Target, a protein from an uncultured Caudovirales phage containing an RNA polymerase alpha subunit C-terminal domain: MKKITEKEYQNALSICLAYQVQIENEISSINKSSNQILLIDLLGNGEFSPRFFNSLCQKLDLVTLFDLFQLNRKQILGIRGCGKYTLYEFDKLKEKYK

Starting antibody Fv: VH: DVQLQESGPSLVKPSQTLSLTCSVTGDVSKVNSASWIRKFPGNRLEYMGYVLYFAPPVYNPSLKSRISITRDTSKNQYYLDLNSVTTEDTATYYCANRRMEYWGQGTLVTVSA VL: DIVLTQSPATLSVTPGNSVSLSCRASQSVSSGLHWYQQKSHESPRLLIKYATTLQSGIPSRFRGRGRGTRFRLSINSVETEDFGMYFCQQRFSFPDTFGGGTKLEIK

The predicted pose of the binder on its target:
Amino acid sequence: MKKITEKEYQNALSICLAYQVQIENEISSINKSSNQILLIDLLGNGEFSPRFFNSLCQKLDLVTLFDLFQLNRKQILGIRGCGKYTLYEFDKLKEKYK
Amino acid sequence: DVQLQESGPSLVKPSQTLSLTCSVTGDVSKVNSASWIRKFPGNRLEYMGYVLYFAPPVYNPSLKSRISITRDTSKNQYYLDLNSVTTEDTATYYCANRRMEYWGQGTLVTVSA
Amino acid sequence: DIVLTQSPATLSVTPGNSVSLSCRASQSVSSGLHWYQQKSHESPRLLIKYATTLQSGIPSRFRGRGRGTRFRLSINSVETEDFGMYFCQQRFSFPDTFGGGTKLEIK
């Protein structure tokens, strides 16, 4: 087996600490009102694709996650340019931000 | 191009209901929402609330149950009702889309006995 | 509600010079700050969305900077058409709130 270097150990420890911070931030985000979550920030964090943002969020004049969650899945499928991948991204957001 | 235009009375008596219409013309497909914003004397702006075409309206809590925002999609119109007005409701009223990229030209409403 | 404080209240400038307007939030608004221009007898016009993004149709001499609580709007080489009121707006925490404005006037 390959020996683990001190640098590899410190990098792994740094990743573990960063992951703990990420989890704490995600829990805090889940406790926020969806009125305090901007769709542009979620785009910037890679939570959904630019296509999702342009073809759904901007097309319908949405600003916040609360605005987005007023839609149901049938309404999304009725929008031109929105299909199964758009629903996949929507469902992923719904699960993460219940 | 798309245009928004506010219309309604310029003078309203205290205790009455202020009623305004926002009409969307031109490429109406570019506007799927309405926000109402007012500008008081002295340059103070207030976001009153908004409605998306597929959802109930959302209101600024400062206006409590006095405000109603509605729509008629067949007419491409959005409406603002503000009940029980006082002189403190004197302002220029604007409609805009939710993202506030398109604005009407505004209408001055004076509340006076 | 999040309070936005704009400074200065009035800014006098000779056309051709550059200026910077300030907007400070009472708490973090992340990138959720927009800038508007309003000339006399006109409705507000969106200049900058989400702190840094130039709205379509707005000249590139306008530039937004900032994140969190401190924001600036810069205008490089002010033109005569730029005089008027400038407002910041936060869209991070409903209800949206606006700053008190900065008047840009000819020196």
């Amino acid at each position: 087996m390959k020996k683990i270097t001190e640098k590899e150990y410190q990098n792994a420890l740094s990743i573990c600490l960063a992951y703990q911070v990420q989890i704490e931030n995600e829990i805090s985000s889940i406790n926020k009102s969806s009125n305090q979550i901007l769709l542009i920030d979620l785009l910037g964090n890679g939570e959904f694709s630019p296509r999702f943002f342009n073809s759904l969020c901007q097309k319908l004049d949405l600003v916040t996650l609360f605005d987005l969650f007023q839609l149901n899945r049938k309404q999304i499928l009725g929008i031109r340019g929105c299909g199964k991948y758009t629903l996949y991204e929507f469902d992923k957001l719904k699960e993460k931000y219940k | 191009d798309v245009q928004l235009q506010e219309s309604g009375p310029s003078l309203v008596k205290p205790s009455q209901t202020l009623s305004l219409t926002c009409s969307v013309t031109g490429d109406v497909s570019k506007v799927n929402s309405a926000s109402w914003i007012r500008k008081f004397p002295g340059n103070r702006l207030e976001y009153m609330g908004y409605v998306l075409y597929f959802a109930p309206p959302v209101y600024n809590p400062s206006l409590k149950s006095r405000i109603s925002i509605t729509r008629d999609t067949s007419k491409n119109q959005y409406y603002l009702d503000l009940n029980s007005v006082t002189t403190e409701d004197t302002a220029t009223y604007y409609c805009a889309n939710r993202r506030m990229e398109y604005w009407g030209q505004g209408t001055l409403v004076t509340v006076s006995a | 509600d999040i309070v936005l404080t704009q400074s200065p209240a009035t800014l006098s400038v000779t056309p051709g010079n550059s200026v910077s307007l300030s907007c400070r939030a009472s708490q973090s608004v992340s990138s959720g700050l927009h800038w508007y221009q309003q000339k006399s007898h006109e409705s507000p016009r969106l200049l900058i969305k989400y702190a840094t993004t130039l709205q379509s149709g707005i000249p590139s001499r306008f530039r937004g900077r900032g994140r969190g609580t401190r924001f600036r709007l810069s205008i490089n080489s002010v033109e005569t058409e730029d005089f008027g009121m400038y407002f910041c707006q936060q869209r991070f925490s409903f209800p949206d709130t606006f700053g008190g404005g900065t008047k840009l006037e000819i020196k």

The site combines hydrophobic and acidic surfaces on the target's helices and loops. The heavy chain (HC) meets the carboxylates of D61 and D67 and the leucines L60, L62 and L71, while the light chain (LC) covers Q36, L38, I40 and D41. Antibody residues carry the prefix HC or LC, and residues without it belong to the target. Numbering is sequential along each chain and follows no antibody scheme.

All structures, gains, losses and neutral effects described here are computational estimates, not measurements. Each variant is made from, and compared with, the best design so far, called the working design, and only improvements are carried forward.

If HC Y50K is made, the working design is predicted to remain by far the better binder. The tyrosine, in CDR-H2, lies against target D67 and hydrogen-bonds to it. Lysine could in principle pair with that carboxylate, but the variant cannot be placed reliably on the target. A flexible cation seems a poor substitute for a ring that provides both surface and a well-positioned hydroxyl.

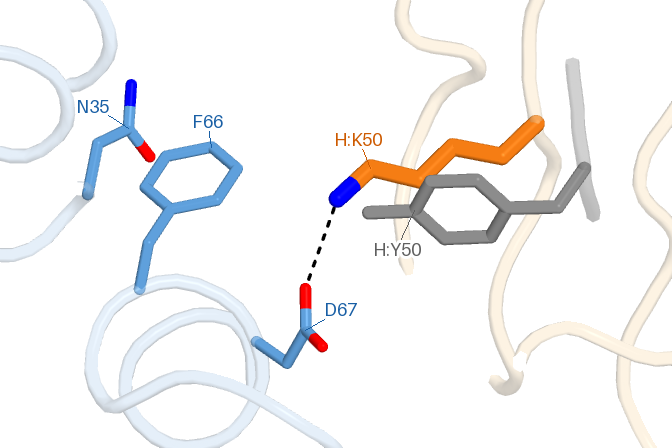
HC Y50K near target N35, F66 and D67, with the old side chain in gray, the new one in orange and target residues in blue. The close-ups each come from a single predicted structure, whose polar contacts are dashed; the text counts only contacts that most of the models share.

Introduced into the working design, HC F54L produces essentially no change in predicted binding. The CDR-H2 phenylalanine rests on L60, L62, Q70 and L71. Leucine instead lies against Q75 and hydrogen-bonds to it through the backbone, while LC R91 settles onto V63. The new contacts may offset those given up.

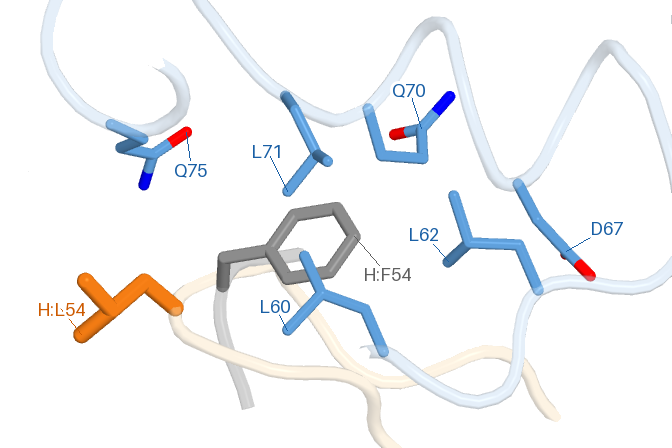
HC F54L with target L60, L62, Q70, L71 and Q75.

The next variant is LC S30Q/S31K, and it is modelled as a looser binder. Both CDR-L1 serines hydrogen-bond to D41. The glutamine only grazes that residue, the lysine finds no lasting partner, and LC F92 loses contact with L38. Short hydroxyl side chains appear to suit this carboxylate better than longer ones, although the replacements are not tested separately.

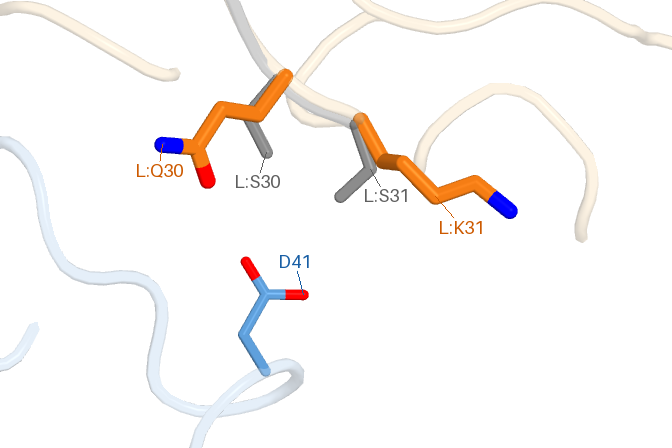
LC S30Q/S31K beside target D41, with the old binder superposed on the new pose.

Swapping in HC Y50L/N97V is expected to leave a much weaker binder. HC Y50 hydrogen-bonds to D67, and HC N97, in CDR-H3, does the same for D61. Aliphatic side chains can make neither bond, and no dependable binding arrangement emerges. Covering carboxylates without supplying donors is a likely cost, but its division between the replacements is unknown.

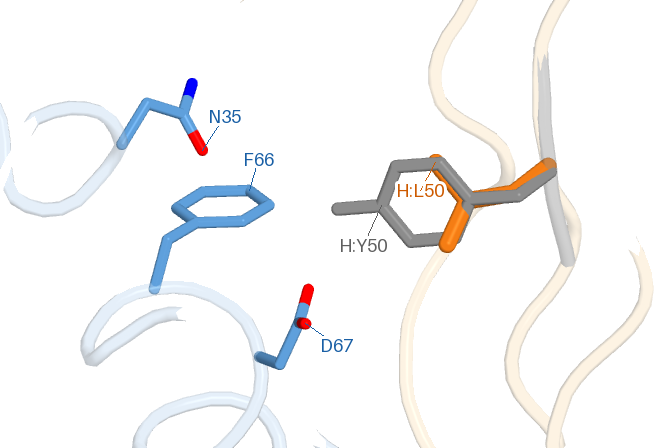
HC Y50L near target N35, F66 and D67, with the variant superposed on the earlier pose.

Bearing LC R91K, the antibody binds with about the same predicted strength. The CDR-L3 arginine only brushes L38 and V63, whereas lysine sits against V63. Elsewhere HC F54 gains contact with Q75, including a backbone hydrogen bond, but HC E101 approaches the like charge of D61. The replacement preserves the positive charge, and its other effects may cancel.

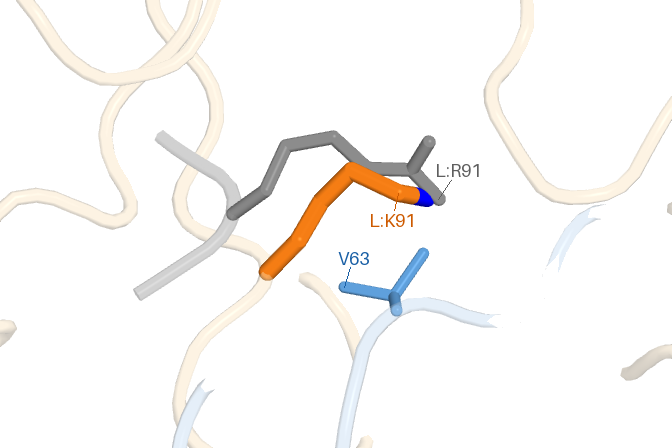
LC R91K beside target V63.

For HC Y53F/LC F94P, the prediction is a setback. The CDR-H2 tyrosine has only marginal contact with L60, as does the CDR-L3 phenylalanine with N35. Both new residues lie more fully against those partners, so the contacts do not explain the loss.

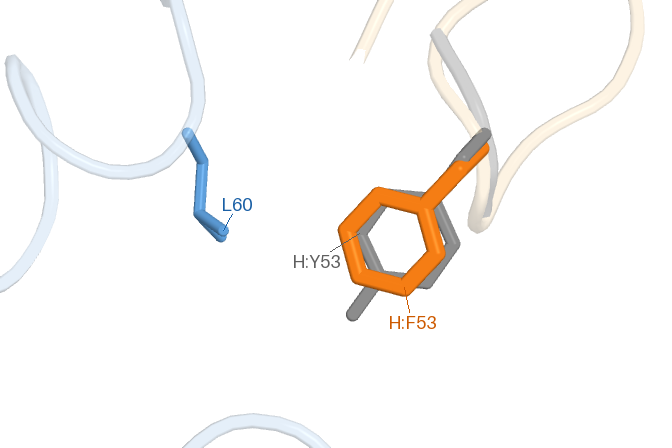
HC Y53F beside target L60.

If HC R99G is made, the variant is predicted to outperform the working design, and it is carried forward. The CDR-H3 arginine forms a salt bridge with D61 and a hydrogen bond to the backbone of Q58. Glycine scarcely reaches D61, HC E101 comes close to that like charge, and LC R91 gains contact with V63. These changes do not readily explain a gain. One possibility is that ordering and desolvating the arginine costs more than its interactions return.

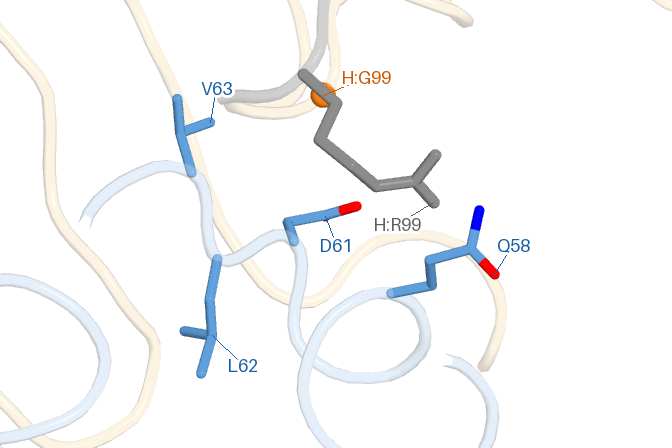
HC R99G with target Q58, D61, L62 and V63.

Introduced into this new working design, HC S33A produces a loss in computed binding. The CDR-H1 serine sits against D61 and hydrogen-bonds to it, while alanine makes only glancing contact with L60 and D61. Since the replacement removes just the hydroxyl, the lost hydrogen bond is the probable cause.

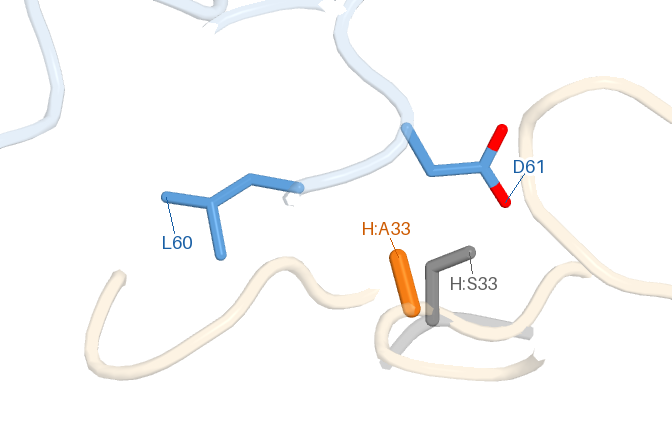
HC S33A beside target L60 and D61.

With LC R91W/F92T under evaluation, the model gives a far looser binder. These CDR-L3 positions keep their partners, V63 for the first and Q36 and L38 for the second, but HC N97 no longer lies against D61. The altered bulk and charge may disturb the fit across both chains, though the contacts account poorly for so large a loss.

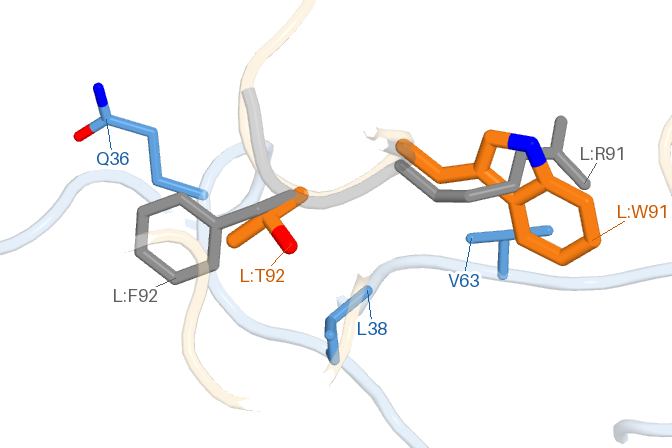
LC R91W/F92T with target Q36, L38 and V63.

Swapping in HC A55T/LC V29L leaves a weaker predicted binder. Threonine in CDR-H2 rests on Q70 as alanine does, and the CDR-L1 position stays at the fringe of L38. The differences lie elsewhere: HC F54 trades L62 and Q70 for Q75 and I79, and HC N97 loses its close fit against D61. Added bulk may displace neighbors, but neither replacement can be singled out.

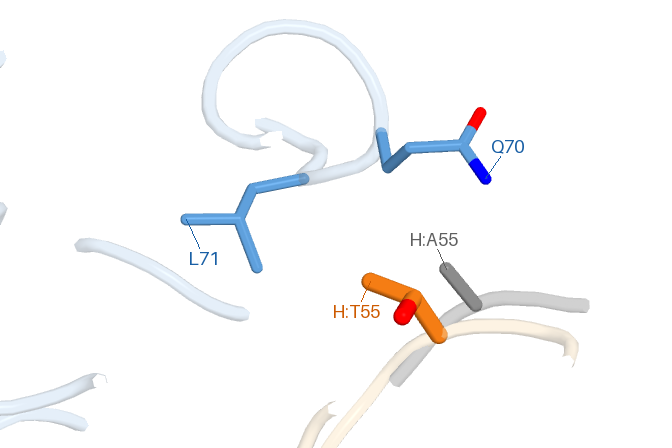
HC A55T beside target Q70 and L71.

Bearing HC L52A, the antibody is predicted to bind much less strongly. This CDR-H2 leucine lies across L62 and D67, and with alanine the model finds no convincing complex. A methyl group probably cannot fill the space, leaving a gap beside the polar contacts to D67.

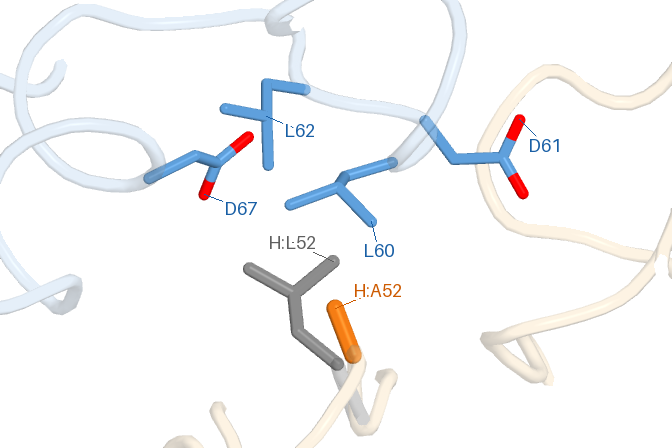
HC L52A near target L60, D61, L62 and D67, with the variant superposed on the earlier pose.

The computed result for HC F54I is a setback. Of the phenylalanine's partners, L60, L62, Q70 and L71, isoleucine keeps only L71. It adds contact and a backbone hydrogen bond with Q75, while HC S33 fits less closely against D61. Because leucine is tolerated here in the starting design, loss of the ring alone is an unlikely explanation, and isoleucine's branching next to the backbone may matter more.

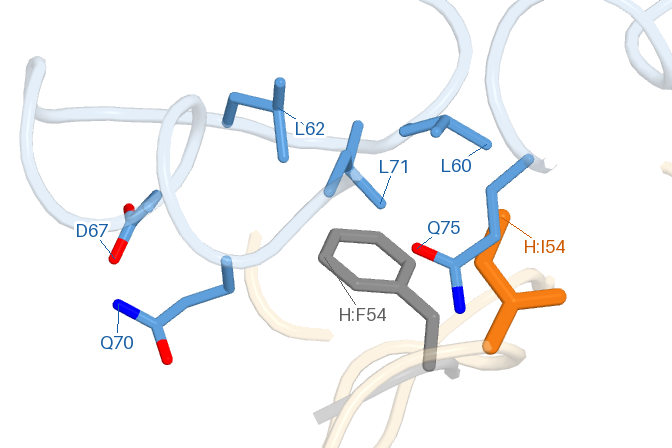
HC F54I with target L60, L62, Q70, L71 and Q75.

If HC G99I is made, the variant is expected roughly to match the working design, so glycine stays. Where glycine hardly meets D61, isoleucine lies against it, and the backbones of HC I99 and HC R98 hydrogen-bond to it. HC E101 is no longer near D61, but HC S33 loses its snug contact there. Tolerance of so large a residue suggests that the earlier gain comes from removing arginine more than from anything peculiar to glycine.

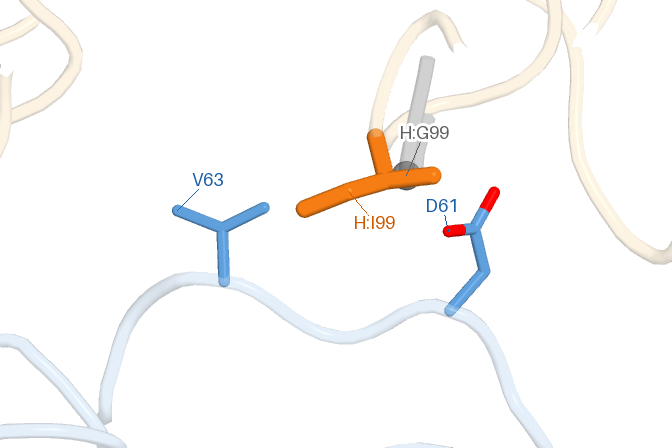
HC G99I beside target D61 and V63.

Introduced together, HC N32K/A55G produce a gain in predicted binding, and both join the working design. In CDR-H1, the asparagine's hydrogen bond to the backbone of K59 gives way to lysine lying along L60. In CDR-H2, glycine gives up the alanine's contact with Q70. Lysine's methylene chain may suit the leucine, and its charge the acidic site, while glycine may relax its loop. Either replacement could be responsible.

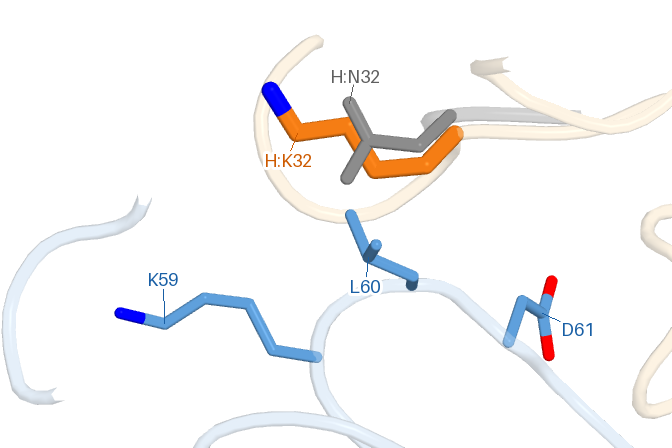
HC N32K with target K59, L60 and D61.

The next replacement is HC R98T, and the result is modelled as a far looser binder. This CDR-H3 arginine extends over D61 and V63 and forms a salt bridge with D67. Threonine has neither the reach nor the charge, and the variant has no well-defined placement on the target. Unlike the arginine originally next to it, this one appears to anchor the interface.

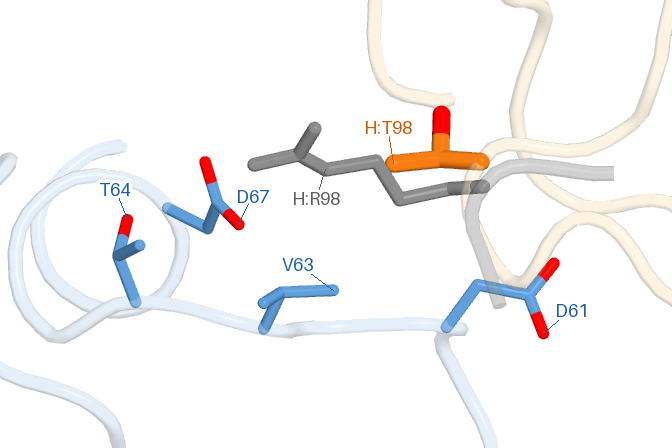
HC R98T with target D61, V63, T64 and D67.

Swapping in LC F92L is predicted to leave a stronger binder, and the replacement is kept. Phenylalanine in CDR-L3 touches Q36 and L38. Leucine retains both and adds I37, while HC Y53 closes onto L60. A compact, branched hydrophobic side chain may follow this target loop better than a flat ring does.

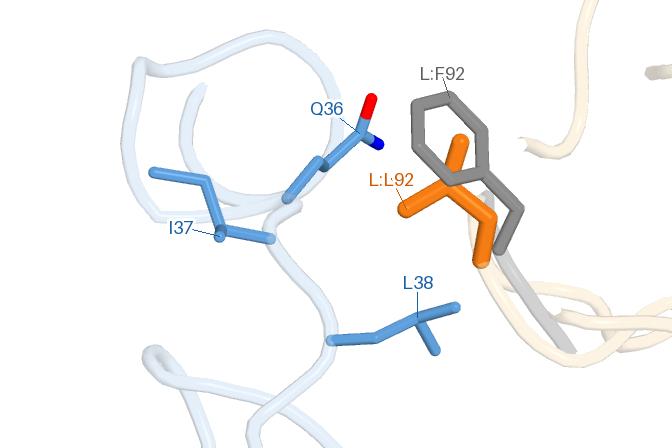
LC F92L with target Q36, I37 and L38, with the old binder superposed on the new pose.

Bearing LC G32R, the antibody binds far less strongly in the model. The CDR-L1 glycine only skims L38, whereas arginine lies against it and forms a salt bridge with D41. However, the antibody shifts on the target. HC K32 gains a backbone hydrogen bond to D61, but HC N97 loses its hold on that residue, and the backbone bond that HC G99 by now makes to it also breaks. The new ion pair seems to come at the expense of the fit of CDR-H3.

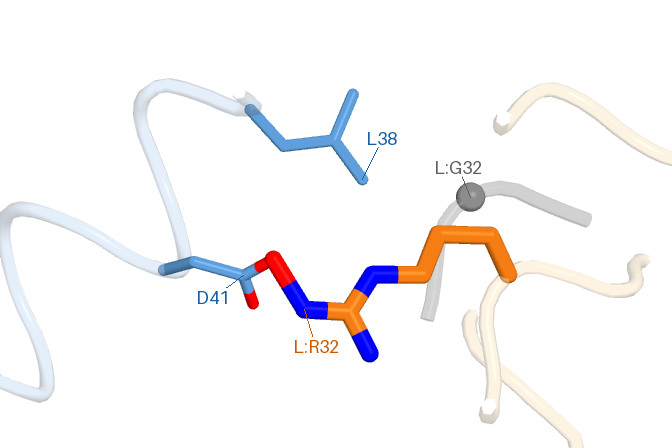
LC G32R beside target L38 and D41.

The best design overall carries HC N32K/A55G/R99G and LC F92L. It is predicted to bind far better than the starting antibody, and its interface is modelled with confidence.

Final sequence: VH: DVQLQESGPSLVKPSQTLSLTCSVTGDVSKVKSASWIRKFPGNRLEYMGYVLYFGPPVYNPSLKSRISITRDTSKNQYYLDLNSVTTEDTATYYCANRGMEYWGQGTLVTVSA VL: DIVLTQSPATLSVTPGNSVSLSCRASQSVSSGLHWYQQKSHESPRLLIKYATTLQSGIPSRFRGRGRGTRFRLSINSVETEDFGMYFCQQRLSFPDTFGGGTKLEIK

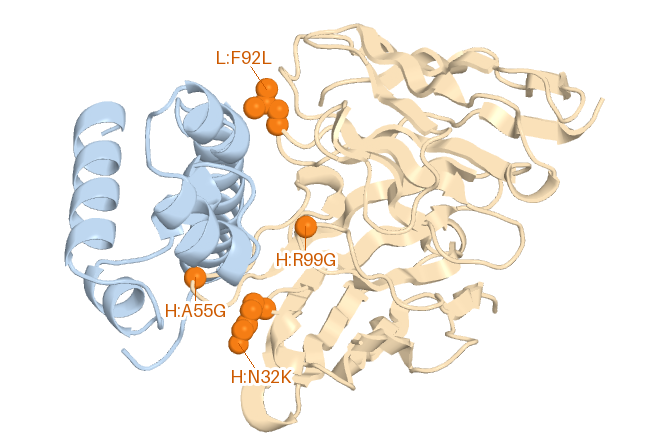
The final complex, with the target in pale blue, the antibody in pale orange and side chains that differ from the start as orange spheres.

The predictions favor a binder that gives each of the site's aspartates well-placed polar partners. D67 takes the hydroxyl of HC Y50 and the guanidinium of HC R98. D61 takes the short, neutral side chains of HC S33 and HC N97, along with the backbone of HC G99, and D41 takes the serines LC S30 and LC S31. Around these, the favored contacts are hydrophobic: HC L52 on L62, HC F54 on the patch around L60 and L71, and LC L92 along Q36 to L38. Glycine or isoleucine is preferred to arginine at HC position 99, and HC K32 and HC G55 are favored as a pair.

The predictions argue against shortening HC L52 or HC R98, replacing HC Y50, removing the short donors, or placing isoleucine at HC position 54. They also argue against adding positive charge simply because the site is acidic, as at HC position 50 or LC position 32. A salt bridge appears to help here only when it fits the geometry of the rest of the interface.